# Fitting a minibinder to an arginine-rich face of DUF559

How do you grip a surface crowded with positive charge? This site on a DUF559 domain-containing protein from Pseudomonadota mixes arginines and lysines with exposed nonpolar side chains. A binder has to cover the greasy parts without leaving the charges stranded away from water or a partner.

Target sequence: MNPDPEALGRARTLRKTMSPPEAALWIHLRNKRLNGLKFRRQHPIGPYILDFYCDAARLAVEVDGGTHHAEAQAAHDARRDRWLAEQGVRTLRVSAEWVRRDMAGLLEHIVRAADAGR

Starting minibinder, 69 residues: QNLSEIEEYAEYYVDHGDEIIEELREIIENGEDPDDEDDPDNVFTPAELEFYRSLLEAYLRIRRRRRQQ

The structures and outcomes here are all computed, with no assay behind them. In each trial, a script makes one or two substitutions in the parent, meaning the best design so far. Substitutions always refer to the binder.

## Helices 2 and 3

Trial 1 is E23L. In helix 2, Glu23 forms salt bridges with the target's Arg30 and Arg33. The substitution is predicted to render the binder far less sticky. No reliable bound structure emerges, but a likely cause is that leucine offers those arginines neither charge nor hydrogen bonds.

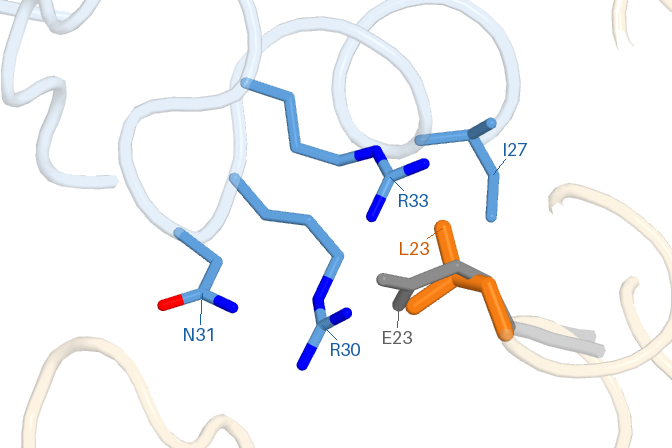
E23L, with the old side chain in gray, the new one in orange, and target Ile27, Arg30, Asn31 and Arg33 in blue. In every panel, a dashed line is a polar contact in that particular model; the text goes by what most predictions agree on, which may be fewer bonds.

Trial 2, F51Y, adds a hydroxyl to a helix 3 ring that rests on the target's Pro20, Ala23 and Ala24. Predicted recognition is far poorer than in the parent. The variant cannot be placed with confidence; perhaps this small nonpolar patch has no room or partner for a hydroxyl.

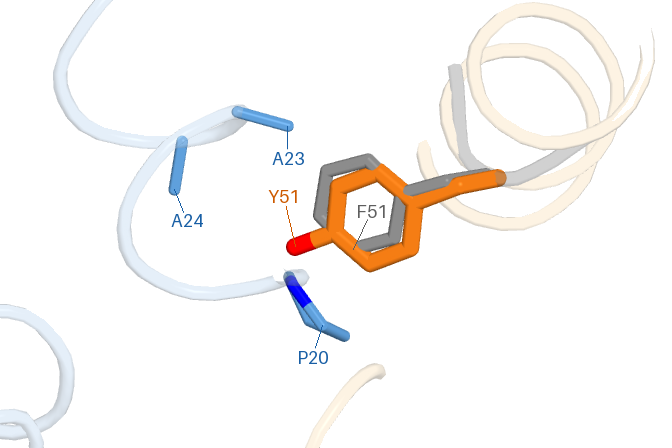
F51Y beside target Pro20, Ala23 and Ala24.

Trial 3, I20Y, enlarges a helix 2 residue lying against the target's Ile27 and His28. The computed effect on binding is about neutral. Tyrosine keeps His28 and exchanges Ile27 for the target's Arg33, apparently an even trade. The parent stays.

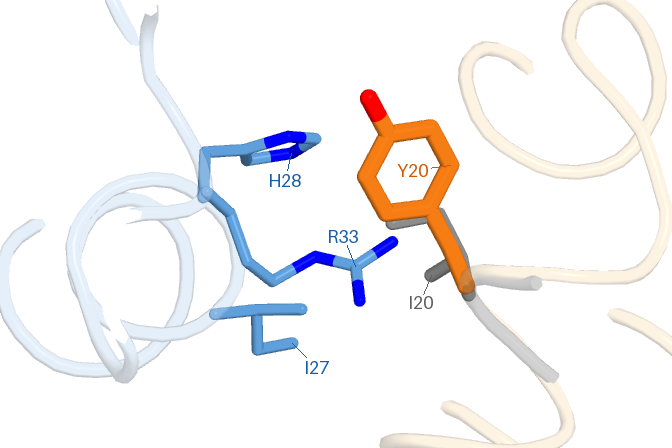
I20Y with target Ile27, His28 and Arg33.

## The acidic loop

Trial 4, D39E, lengthens a loop residue with no lasting target contact. The modelled binder is about as sticky as before, so the change is dropped. Glu39 does reach the target's Arg40, but a salt bridge from a loop may barely repay the cost of holding it still.

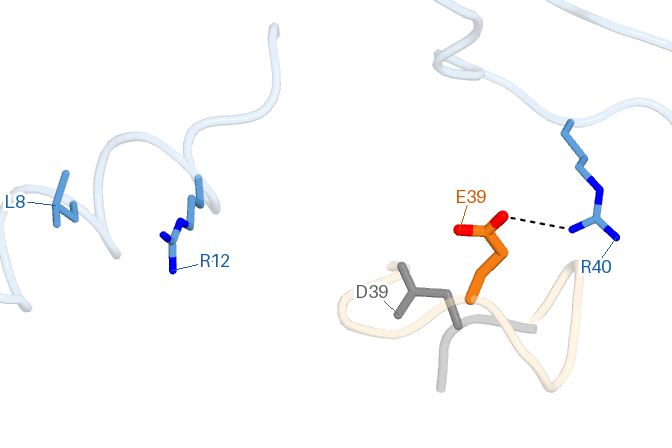
D39E near target Leu8, Arg12 and Arg40.

Trial 5 is D33N. Asp33 pairs with the target's Arg30 and Arg41, and both touches and hydrogen-bonds to its Trp26. Predicted recognition improves, and this variant becomes the parent. Asn33 makes no steady contact itself. Instead, binder Glu26 pairs with Arg30, binder Asp35 bonds to Trp26, and binder Tyr12 bonds to the backbone of target Ala104. A few packing contacts disappear, so the gain probably reflects a wider resettling of the interface.

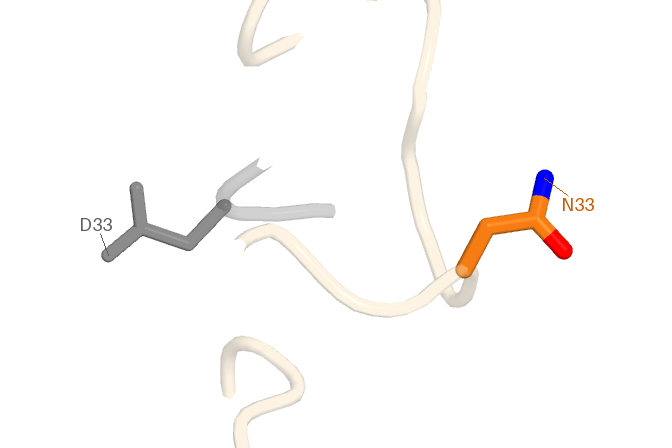
D33N, with the old binder laid onto the new pose and no target residue near enough to draw.

## Helix 1 and the far end of the loop

Trial 6, Y12F, removes the hydroxyl from Tyr12, which touches target Met103 and makes that bond to Ala104. The predicted effect is detrimental. Phe12 has no stable contact, suggesting that in this parent's pose the hydrogen bond holds the ring against the target.

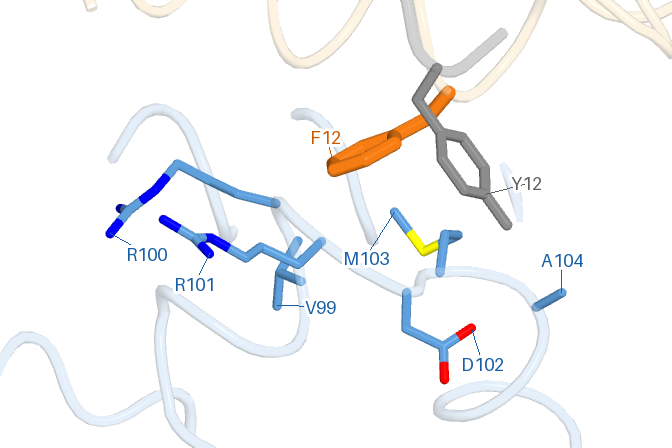
Y12F beside the target stretch from Val99 to Ala104.

Trial 7 combines Y13L and F44Y. Tyr13 touches and hydrogen-bonds to target His28, while Phe44 sits among target Met18, Trp26 and Arg41. Together the substitutions are predicted to make the binder stickier, and both carry forward.

Tyr44 keeps the packing and adds a hydrogen bond to Trp26, whereas Leu13 only grazes His28. Binder Tyr12 now leans on His28 and Ala104, giving up its backbone bond. The new hydroxyl is a plausible contributor, but neither substitution is tested alone.

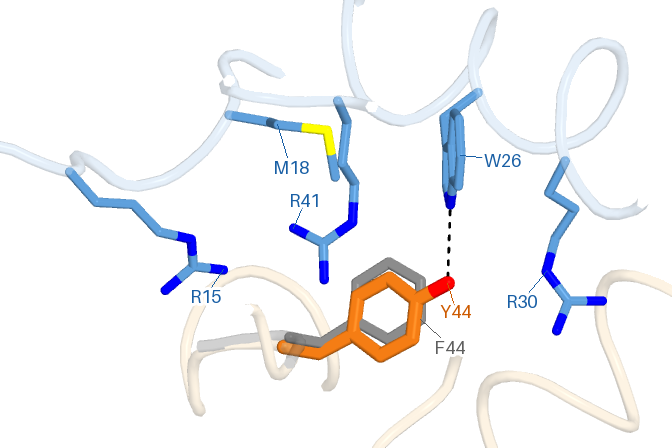
F44Y among target Arg15, Met18, Trp26, Arg30 and Arg41.

Trial 8, N42I, replaces a loop residue that lies against target Arg41 and shares backbone-mediated hydrogen bonds with it. Computed recognition roughly equals the parent's, and Asn42 stays. Isoleucine retains only the packing, while the loop's salt bridges reshuffle, possibly offsetting the lost bonds.

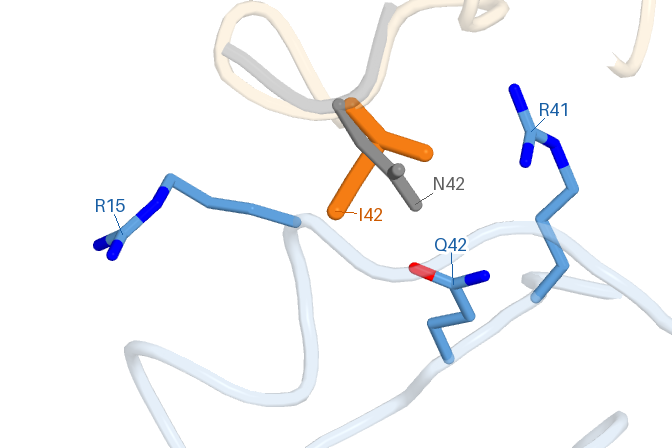
N42I with target Arg15, Arg41 and Gln42.

Trial 9 pairs Y9G with D35A. Tyr9 spans the target's Pro20, Pro21, Ala24, Val99 and Arg100, and Asp35 pairs with its Arg30. The modelled effect on binding is unfavorable. Gly9 loses those contacts and Ala35 merely brushes the target, although binder Glu5 picks up both prolines. Lost ring packing, a glycine-loosened helix and the missing charge could all contribute.

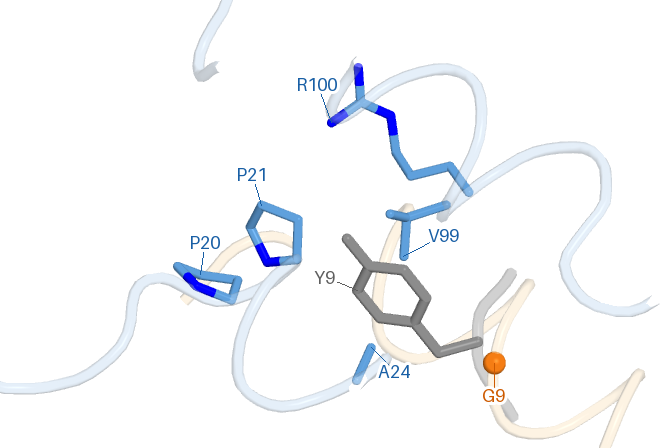
Y9G facing target Pro20, Pro21, Ala24, Val99 and Arg100.

Trial 10 applies Y12F to the current parent, where Tyr12 rests on target His28, Met103 and Ala104. The predicted stickiness is essentially unchanged, and the parent stays. Phenylalanine preserves all that packing. Compared with trial 6, this suggests that the hydroxyl matters when the pose gives it a bond to make.

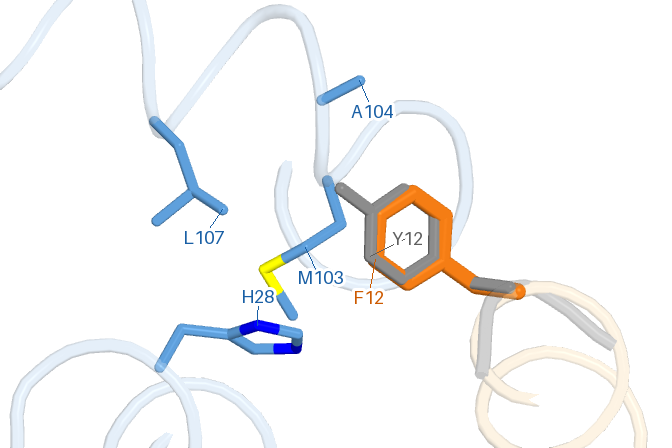
Y12F with target His28, Met103, Ala104 and Leu107.

## The loop and its flanking helices

Trial 11 combines D41N and E48F. Asp41 pairs with target Arg12. Glu48, in helix 3, lies on target Thr17 and Met18, bonds to the Met18 backbone and forms a salt bridge with target Arg41. Predicted recognition falls far below the parent's. Asn41 makes only glancing contacts, and Phe48 touches target Met18 and Ala23 with no polar bonds. Nonpolar packing seems a poor replacement for the two acids, though their shares of the loss are unknown.

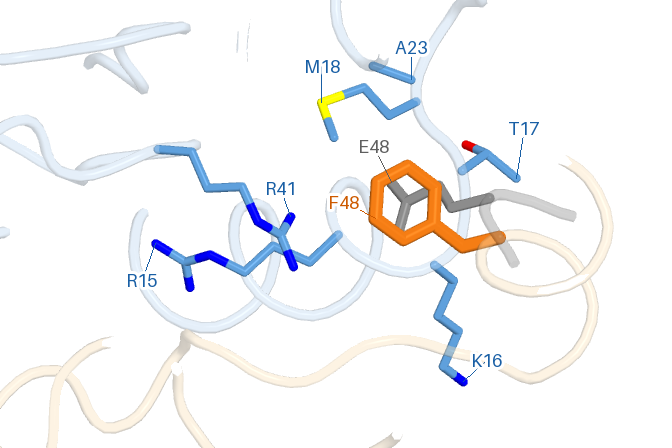
E48F near target Thr17, Met18, Ala23 and Arg41.

Trial 12, L24Y, alters a helix 2 leucine that scarcely reaches target Ile27. The computed effect is strongly detrimental. Tyr24 actually makes fuller contact with Ile27, while binder Glu23 stops packing against target Arg30. These changes hardly explain so large a drop; the ring might disturb the binder's own fold.

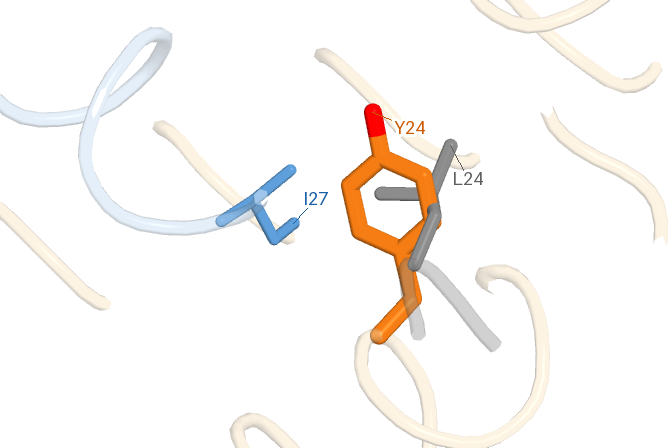
L24Y beside target Ile27.

Trial 13 introduces D38Y and V43Y. Asp38 lightly touches target Lys38 and Arg40, and Val43 skims target Arg41. The pair is predicted to leave the binder less sticky. Tyr38 settles against target Pro3, Leu8 and Arg40, while Tyr43 remains marginal. Binder Asp36 loses its bridge to Lys38 and binder Asn42 its packing on Arg41, so the rings may shift the loop unhelpfully.

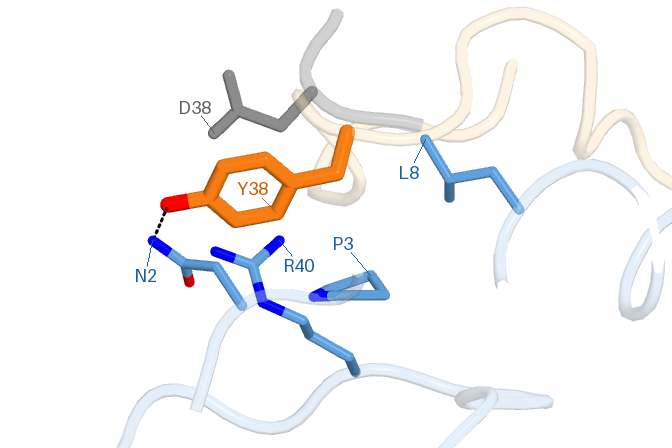
D38Y with target Asn2, Pro3, Leu8 and Arg40, the old binder laid onto the new pose.

Trial 14 combines E23T and E48A. Glu23 now touches target Arg30 and Arg33, pairs with Arg30 and bonds to target Asn31; Glu48 holds target Thr17, Met18 and Arg41. Modelled recognition is poorer than in the parent. Thr23 contacts target Ile27 and bonds to Arg33, and the Ala48 backbone bonds to Thr17. These contacts probably cannot make up for the lost salt bridges.

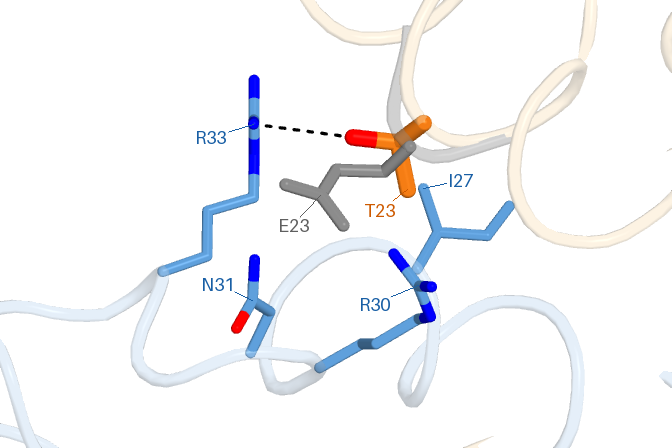
E23T with target Ile27, Arg30, Asn31 and Arg33.

Trial 15 joins E48D with L55K, both in helix 3. Glu48 has the same network, and Leu55 just grazes target Ile27. The predicted effect is severely detrimental, with no dependable bound structure to inspect. Aspartate may be too short to reach both the Met18 backbone and Arg41, or lysine may be unwelcome near a nonpolar patch on a positive surface.

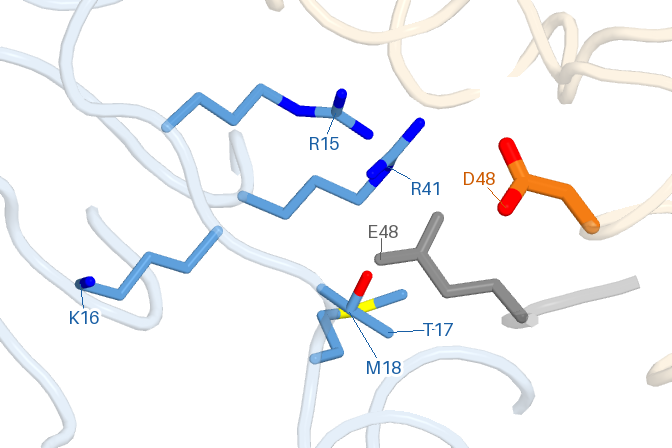
E48D with target Arg15 through Met18 and Arg41, the variant laid onto the parent's pose.

Trial 16 combines E23Y and D39W. Glu23 engages target Arg30, Asn31 and Arg33, while Asp39 only brushes target Arg40 and Arg41. The binder is predicted to become far less sticky. It adopts a different pose, with Tyr23 against target Trp26, Ile27 and Arg30, hydrogen-bonded to Trp26, and Trp39 against target Arg15 and Pro44. Losing Glu23 is a plausible cause given trial 1, though the tryptophan may contribute.

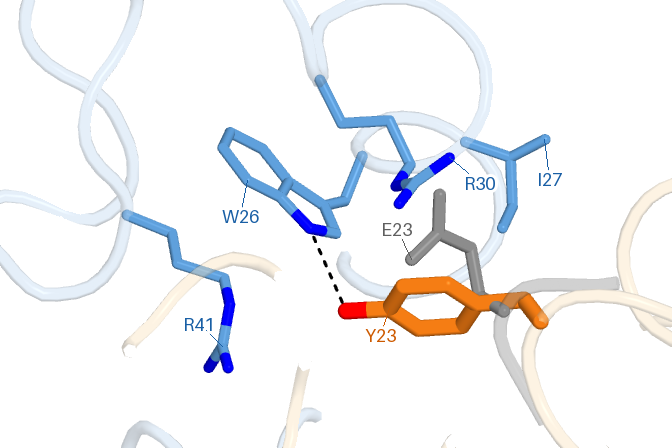
E23Y with target Trp26, Ile27, Arg30 and Arg41, the old binder laid onto the new pose.

## The whole interface

The best design comes from trial 7 and carries Y13L, D33N and F44Y. Its predicted binding is far better than the starting design's, and its interface is modelled with confidence.

Final sequence: QNLSEIEEYAEYLVDHGDEIIEELREIIENGENPDDEDDPDNVYTPAELEFYRSLLEAYLRIRRRRRQQ

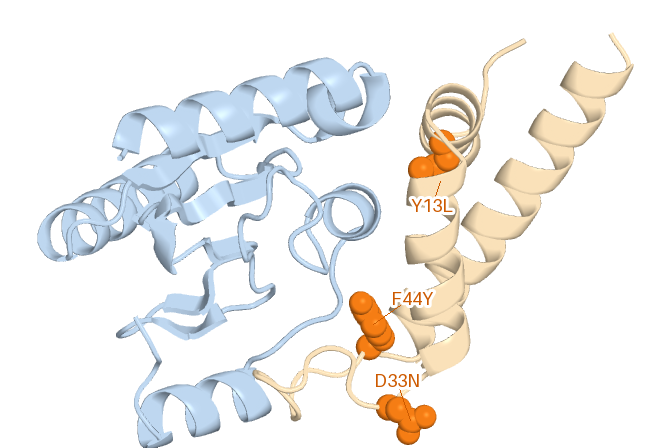
The final complex, with the target in pale blue, the binder in pale orange and the Y13L, D33N and F44Y side chains as orange spheres.

The predictions favor aromatic rings over this target's nonpolar patches. Binder Tyr9 and Phe51 cover the region around target Pro20 and Ala24, and position 51 prefers a ring without a hydroxyl. Binder Tyr52, never varied, lies on target Ala23 and Ile27. Tyr44, favored together with Leu13, both packs against and bonds to target Trp26. Position 12 accepts tyrosine or phenylalanine in the final setting.

Around those rings, the predictions favor well-placed glutamates: binder Glu23 facing target Arg30, Asn31 and Arg33, and binder Glu48 linking the target's Met18 backbone to its Arg41. Every variant lacking either fares worse, though position 48 is only changed alongside another. Loop charge is more negotiable, with neutral asparagine preferred to aspartate at 33 and no benefit from an added salt bridge at 39.

The predictions argue against removing those glutamates, stripping the side chains from 9 and 35 together, or adding tyrosine at 24 or at both 38 and 43, even where the larger side chain touches more of the target.